Interviewer: The target is the regulatory protein RecX from Thermicanus.

Target sequence: MKGGRMVGGKGEHYRVEKLTEKGEGRWRIFLSNGEEIEVEEEVVIDHRLLPGQEISSSILDEVDNLNRVASGYGKAISYLSYRPRSTAEVKQYLIGKGYEREAAMILKRLEEKGYLDDRTFAATWVRDRLALKPRGSLLLRKELEEKGIREEWIEEALSTVRPEMEEEEALRLGRKKIATLRGREWDEIKGRLLRYLFQKGYSFPVIESILPTLKEDFRREEE

Starting minibinder: MDDDDDEETKELDRELYLQAKKSILFTLEKLDKLSKEGKISPETREEILEFLAKVLDAVDEYEDNGGNVSDKSFEYMMGVLFVAKELASL

All structures and binding outcomes here are predictions from modeled complexes, not measurements.

The first mutant is K54N, in the binder's second helix. What happens?

Designer: Lys54 has no steady contact with the target, yet replacing it is expected to hurt. The mutant cannot be placed reliably on RecX, and the contacts don't explain why. The starting design remains the parent, the best design so far.

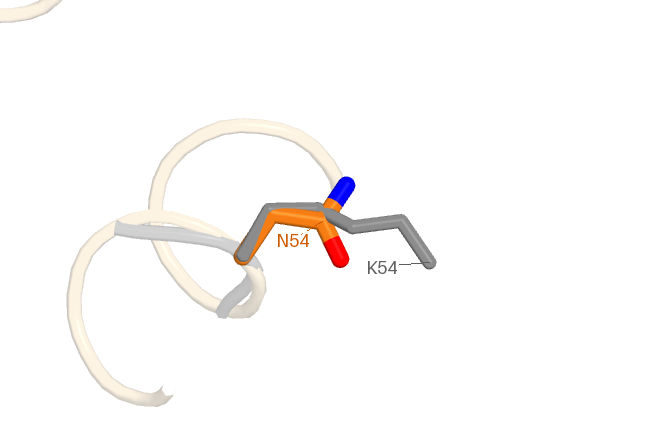
K54N, with no target residue near enough to draw; close-ups show the old side chain in gray, the new one in orange and target residues in blue. Throughout, dashed lines are the polar contacts of just the one model drawn; the description keeps to bonds found in a majority of the models.

Interviewer: What about E86I, in the third helix?

Designer: The binder's Glu86 also lacks a regular partner on the target. This mutant is disfavored by the calculation and is dropped. Its position on RecX is uncertain, with no lost Glu86 contact to blame.

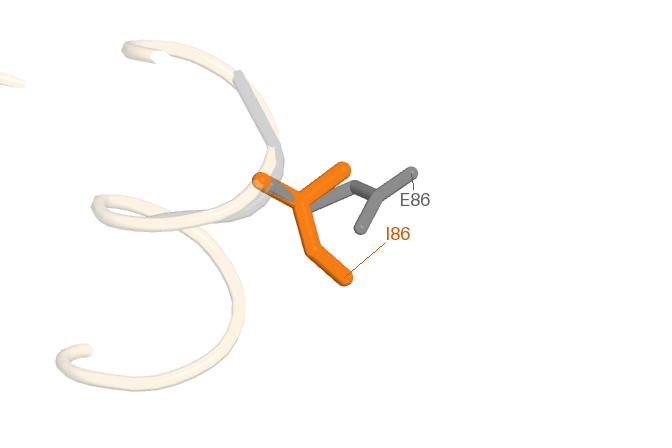
E86I, with no target residue close enough to show.

Interviewer: How does D5N+K85H fare?

Designer: The binder's Asp5 forms a salt bridge with target Arg135, while its Lys85 lies against target Glu208 and pairs with that charge. Predicted binding is essentially unchanged, so the parent stays. Asn5 only grazes the target's Leu139 and Glu143, His85 rests on its Phe204 and Glu208, and binder Phe82 gains contact with target Leu194. New packing may offset the lost salt bridges.

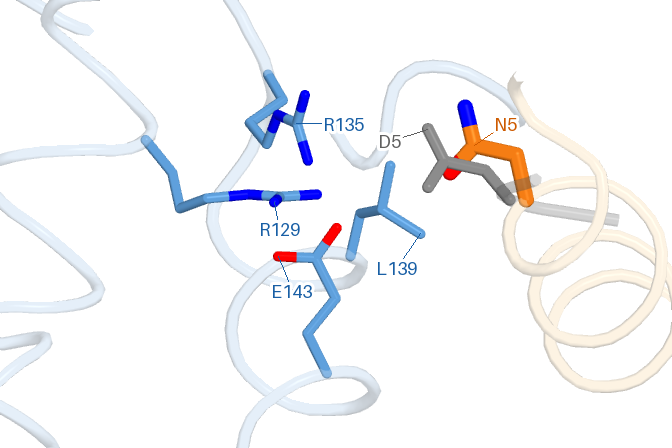
D5N beside target Arg129, Arg135, Leu139 and Glu143.

Interviewer: K72E reverses a charge in the third helix. What follows?

Designer: The binder's Lys72 just brushes target Asp187. The mutant is expected to be a much weaker binder, and no dependable complex emerges. A glutamate could be repelled by Asp187, though so light a contact makes that explanation tentative.

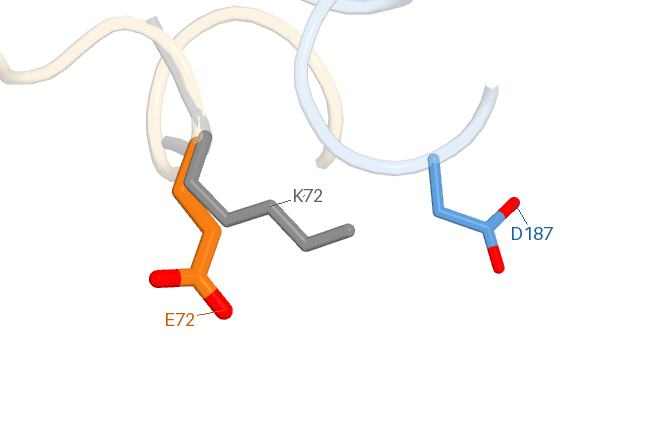
K72E beside target Asp187.

Interviewer: And D71V, next door?

Designer: The binder's Asp71 sits against target Gly191 and Arg192 and forms salt bridges with Arg192 and Arg195. Predicted binding is sharply reduced, with no convincing placement for the mutant. Valine cannot pair with either arginine, so the mutation probably removes an electrostatic anchor.

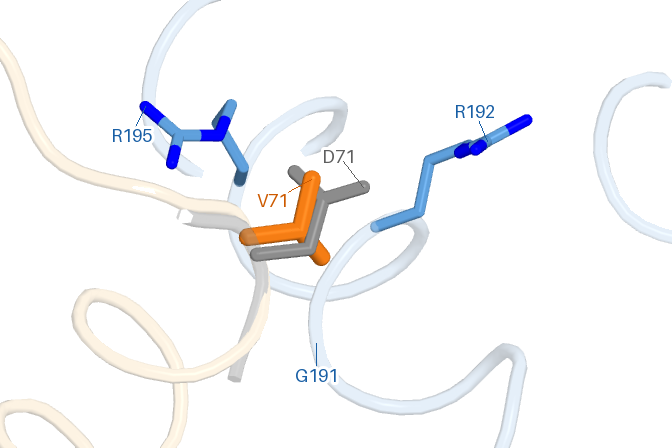
D71V laid onto the parent's pose, with target Gly191, Arg192 and Arg195.

Interviewer: What does T9I do in the first helix?

Designer: The binder's Thr9 leans on target Gln199. This mutation is expected to help, and the mutant becomes the parent. Ile9 touches the same glutamine, so the benefit may come from fuller packing by a larger side chain, or from isoleucine suiting a helix better than threonine does.

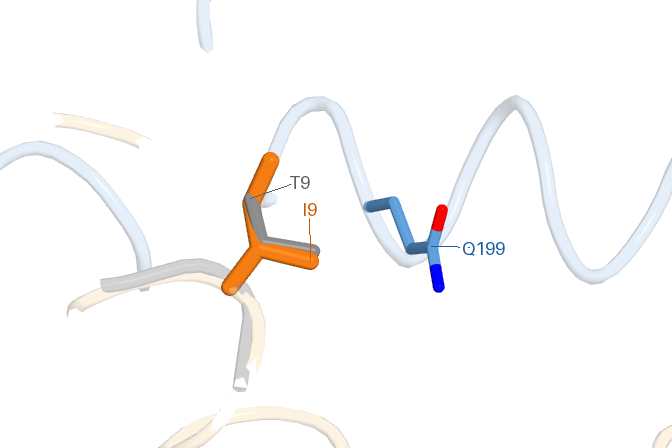
T9I beside target Gln199.

Interviewer: On that parent, how about D5N+S89G?

Designer: Binder Asp5 now pairs with target Arg129 and Arg135, but also lies near the like charge of target Glu143. Ser89, at the end of the binder's third helix, has no lasting contact. The calculation shows no real preference, and neither mutation is kept. Asn5 meets target Leu139 and hydrogen-bonds to Glu143, while Gly89 stays out of contact. Losing a repulsion may balance losing the attractions.

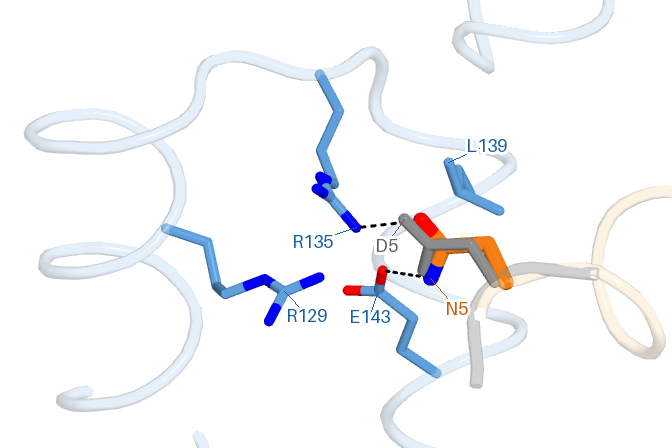
D5N among target Arg129, Arg135, Leu139 and Glu143.

Interviewer: What comes of combining K85H+E86I?

Designer: Binder Lys85 has its salt bridge to target Glu208, and binder Glu86 has no steady partner. Predicted binding stays about level, so the parent is retained. His85 lies against target Phe204 and hydrogen-bonds to Glu208, plausibly standing in for the salt bridge. Ile86 makes no consistent contact. The predicted penalty of E86I alone doesn't show here, so it seems to depend on the surrounding sequence.

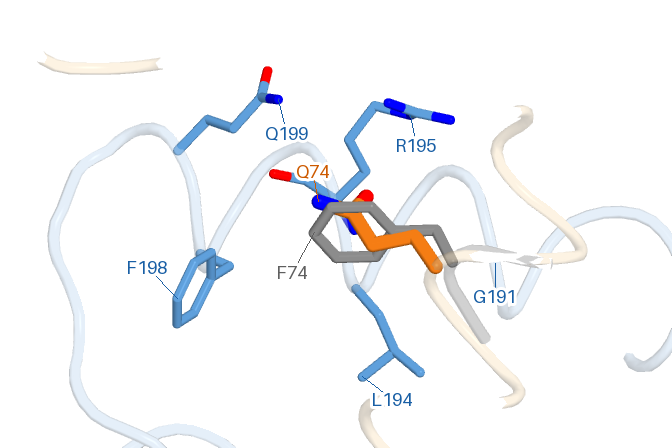
F74Q with target Gly191, Leu194, Arg195, Phe198 and Gln199.

Interviewer: Just before that mutant, and from the same parent, comes F74Q+F82V. How does it compare?

Designer: In the binder's third helix, Phe74 rests on target Leu194, Arg195 and Phe198, and Phe82 on target Phe204 and Glu208. The pair is strongly disfavored by the calculation, leaving no trustworthy bound arrangement. Polar glutamine and small valine probably cover this largely hydrophobic surface poorly, though their effects can't be separated.

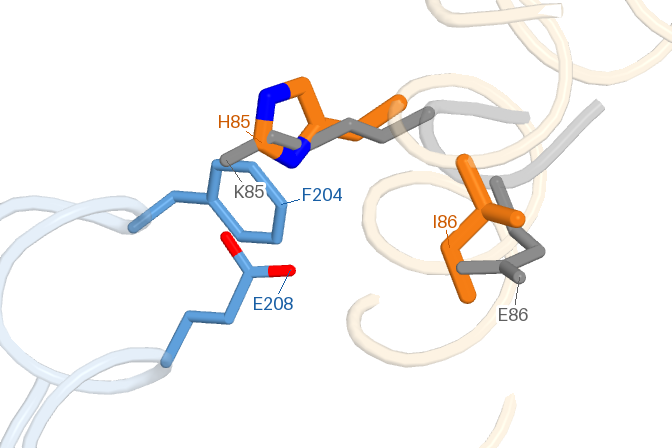
K85H+E86I with target Phe204 and Glu208.

Interviewer: What happens with E8L+K54N?

Designer: Glu8, in the binder's first helix, lies against target Leu139, Lys142 and Glu143, close to the like charge of Glu146. Binder Lys54 is off the interface. The mutant is expected to be a stronger binder, and both mutations pass into the parent. Leu8 keeps the same packing partners without the charge conflict, while Asn54 has no stable contact. Relieved repulsion and a better match to Leu139 are plausible reasons, but no mutant isolates E8L, so the credit belongs to the pair.

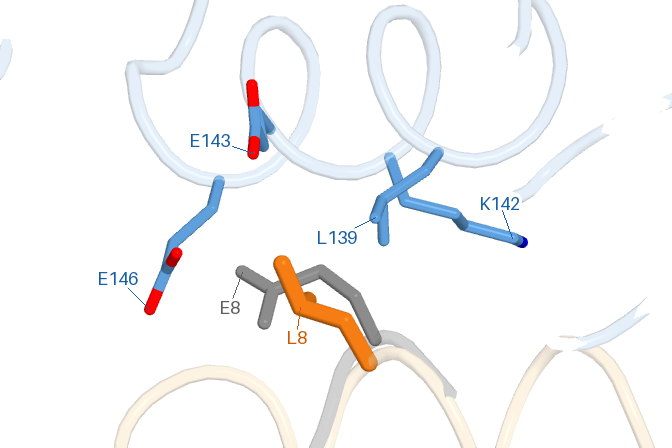
E8L with target Leu139, Lys142, Glu143 and Glu146.

Interviewer: And D60K, in the second helix?

Designer: The binder's Asp60 makes no sustained contact with RecX. Predicted binding is improved, making this mutant the parent. Lys60 finds no target partner either, so the contacts don't account for the gain. An effect on helix stability or on the acidic binder's overall charge is possible.

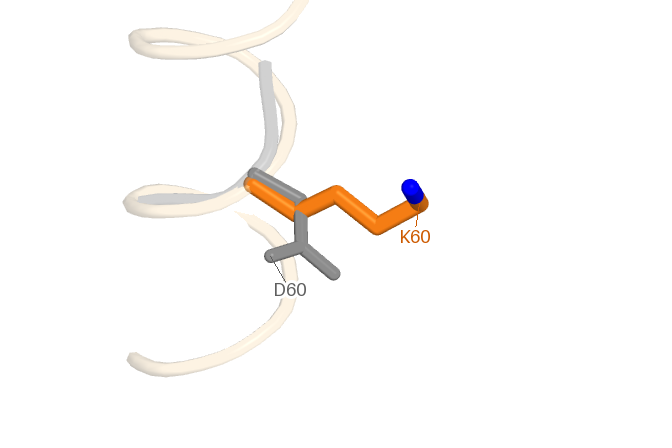
D60K, with no target residue within drawing range.

Interviewer: What does D5N do by itself?

Designer: In this parent, binder Asp5 sits near target Glu143 and holds no steady salt bridge. The mutation is expected to make little difference and isn't kept. Asn5 has no persistent contact. With partners that shift between models, this position appears peripheral.

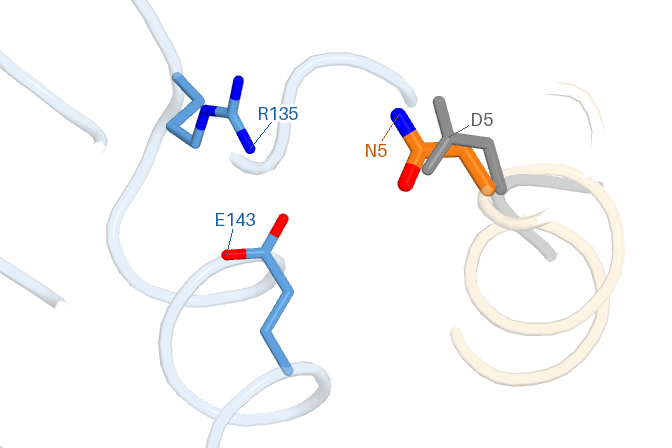
D5N near target Arg135 and Glu143.

Interviewer: How about L12Y?

Designer: Leu12, in the binder's first helix, nestles among target Leu138, Leu139, Lys142 and Phe198. The change is expected to hurt badly, and the mutant has no reliable docked position. Tyrosine is likely too bulky for that space, and its hydroxyl may be buried without a partner.

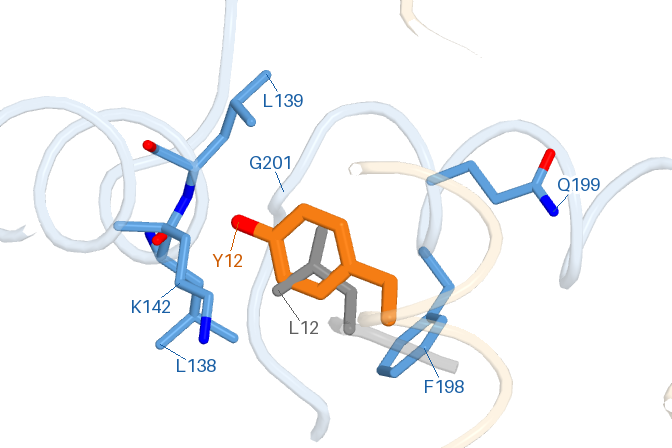
L12Y with target Leu138, Leu139, Lys142, Phe198, Gln199 and Gly201.

Interviewer: And L16G, one helical turn along?

Designer: The binder's Leu16 presses against target Phe198. Predicted binding is greatly reduced. Gly16 scarcely reaches the ring, and binder Leu12 trades target Lys142 and Phe198 for Gln199 and Gly201. Binder Asp13 gains a salt bridge to target Arg195, and binder Asp4 escapes the like charge of target Glu146, but these don't compensate. Glycine probably both uncovers Phe198 and loosens the helix.

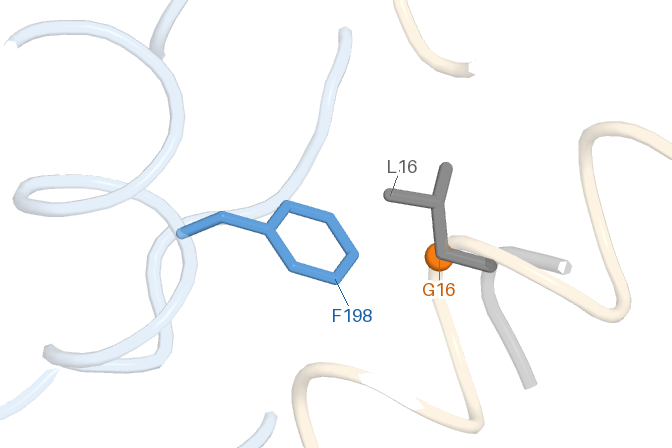
L16G beside target Phe198.

Interviewer: Back in the third helix, what about M78L?

Designer: The binder's Met78 contacts target Leu194 and Phe198. The mutant is expected to bind about as well as the parent, which stays. Leu78 touches target Leu194 and Phe204, binder Phe74 loses Leu194, and binder Asp5 picks up a salt bridge to target Lys133. One hydrophobic arrangement seems to substitute for another.

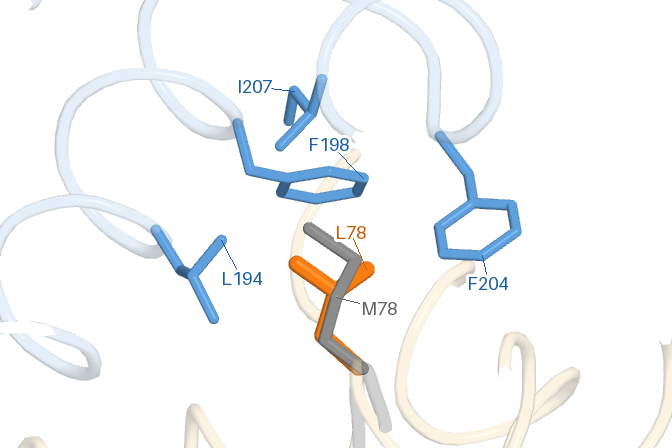
M78L with target Leu194, Phe198, Phe204 and Ile207.

Interviewer: And M78L+A84G?

Designer: Binder Met78 again starts on target Leu194 and Phe198, while Ala84, in the same binder helix, has no regular target contact. Predicted binding is about the same, and the pair isn't adopted. Leu78 now meets target Leu194 and Ile207, binder Phe74 again loses Leu194, and Gly84 stays clear of the target. This patch apparently accepts leucine in more than one way.

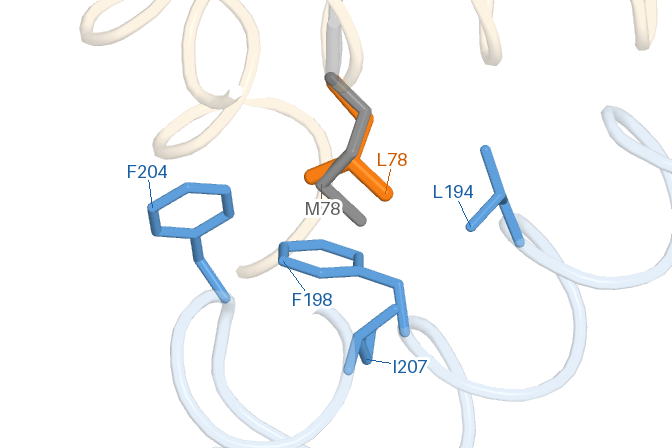
M78L beside target Leu194, Phe198, Phe204 and Ile207.

Interviewer: Which design comes out best overall?

Designer: The one carrying E8L+T9I+K54N+D60K. It is expected to be a much stronger binder than the starting design, and its interface is modeled with confidence.

Final sequence: MDDDDDELIKELDRELYLQAKKSILFTLEKLDKLSKEGKISPETREEILEFLANVLDAVKEYEDNGGNVSDKSFEYMMGVLFVAKELASL

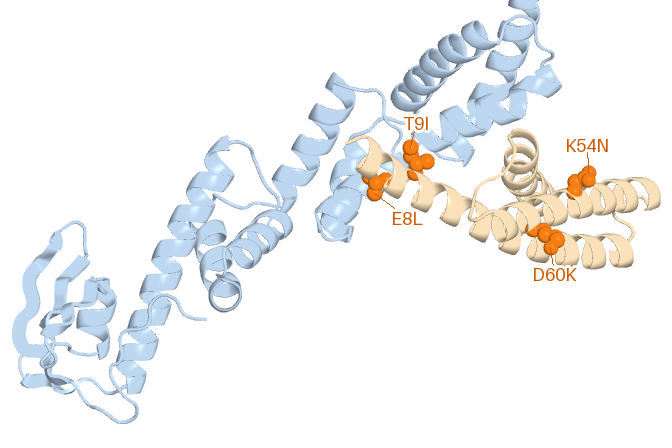
The final complex, with the target in pale blue, the binder in pale orange and side chains that differ from the start as orange spheres.

Interviewer: So what does this target want from a binder?

Designer: The predictions favor hydrophobic side chains from the binder's first and third helices covering the target's surface around Leu139, Leu194, Phe198 and Phe204. That means leucines at binder positions 12 and 16, phenylalanines at 74 and 82, judged only as a pair, and methionine or leucine at 78. Beside this core, they favor binder Asp71 facing target Arg192 and Arg195, and isoleucine at position 9 against target Gln199. Binder Leu8 together with Asn54 is also favored, as is Lys60, though neither 54 nor 60 steadily touches the target. Positions 5 and 85 appear more forgiving.

The predictions argue against tyrosine at binder position 12, glycine at 16, valine in place of the acid at 71, glutamate at 72 near target Asp187, and giving up both aromatic rings at 74 and 82.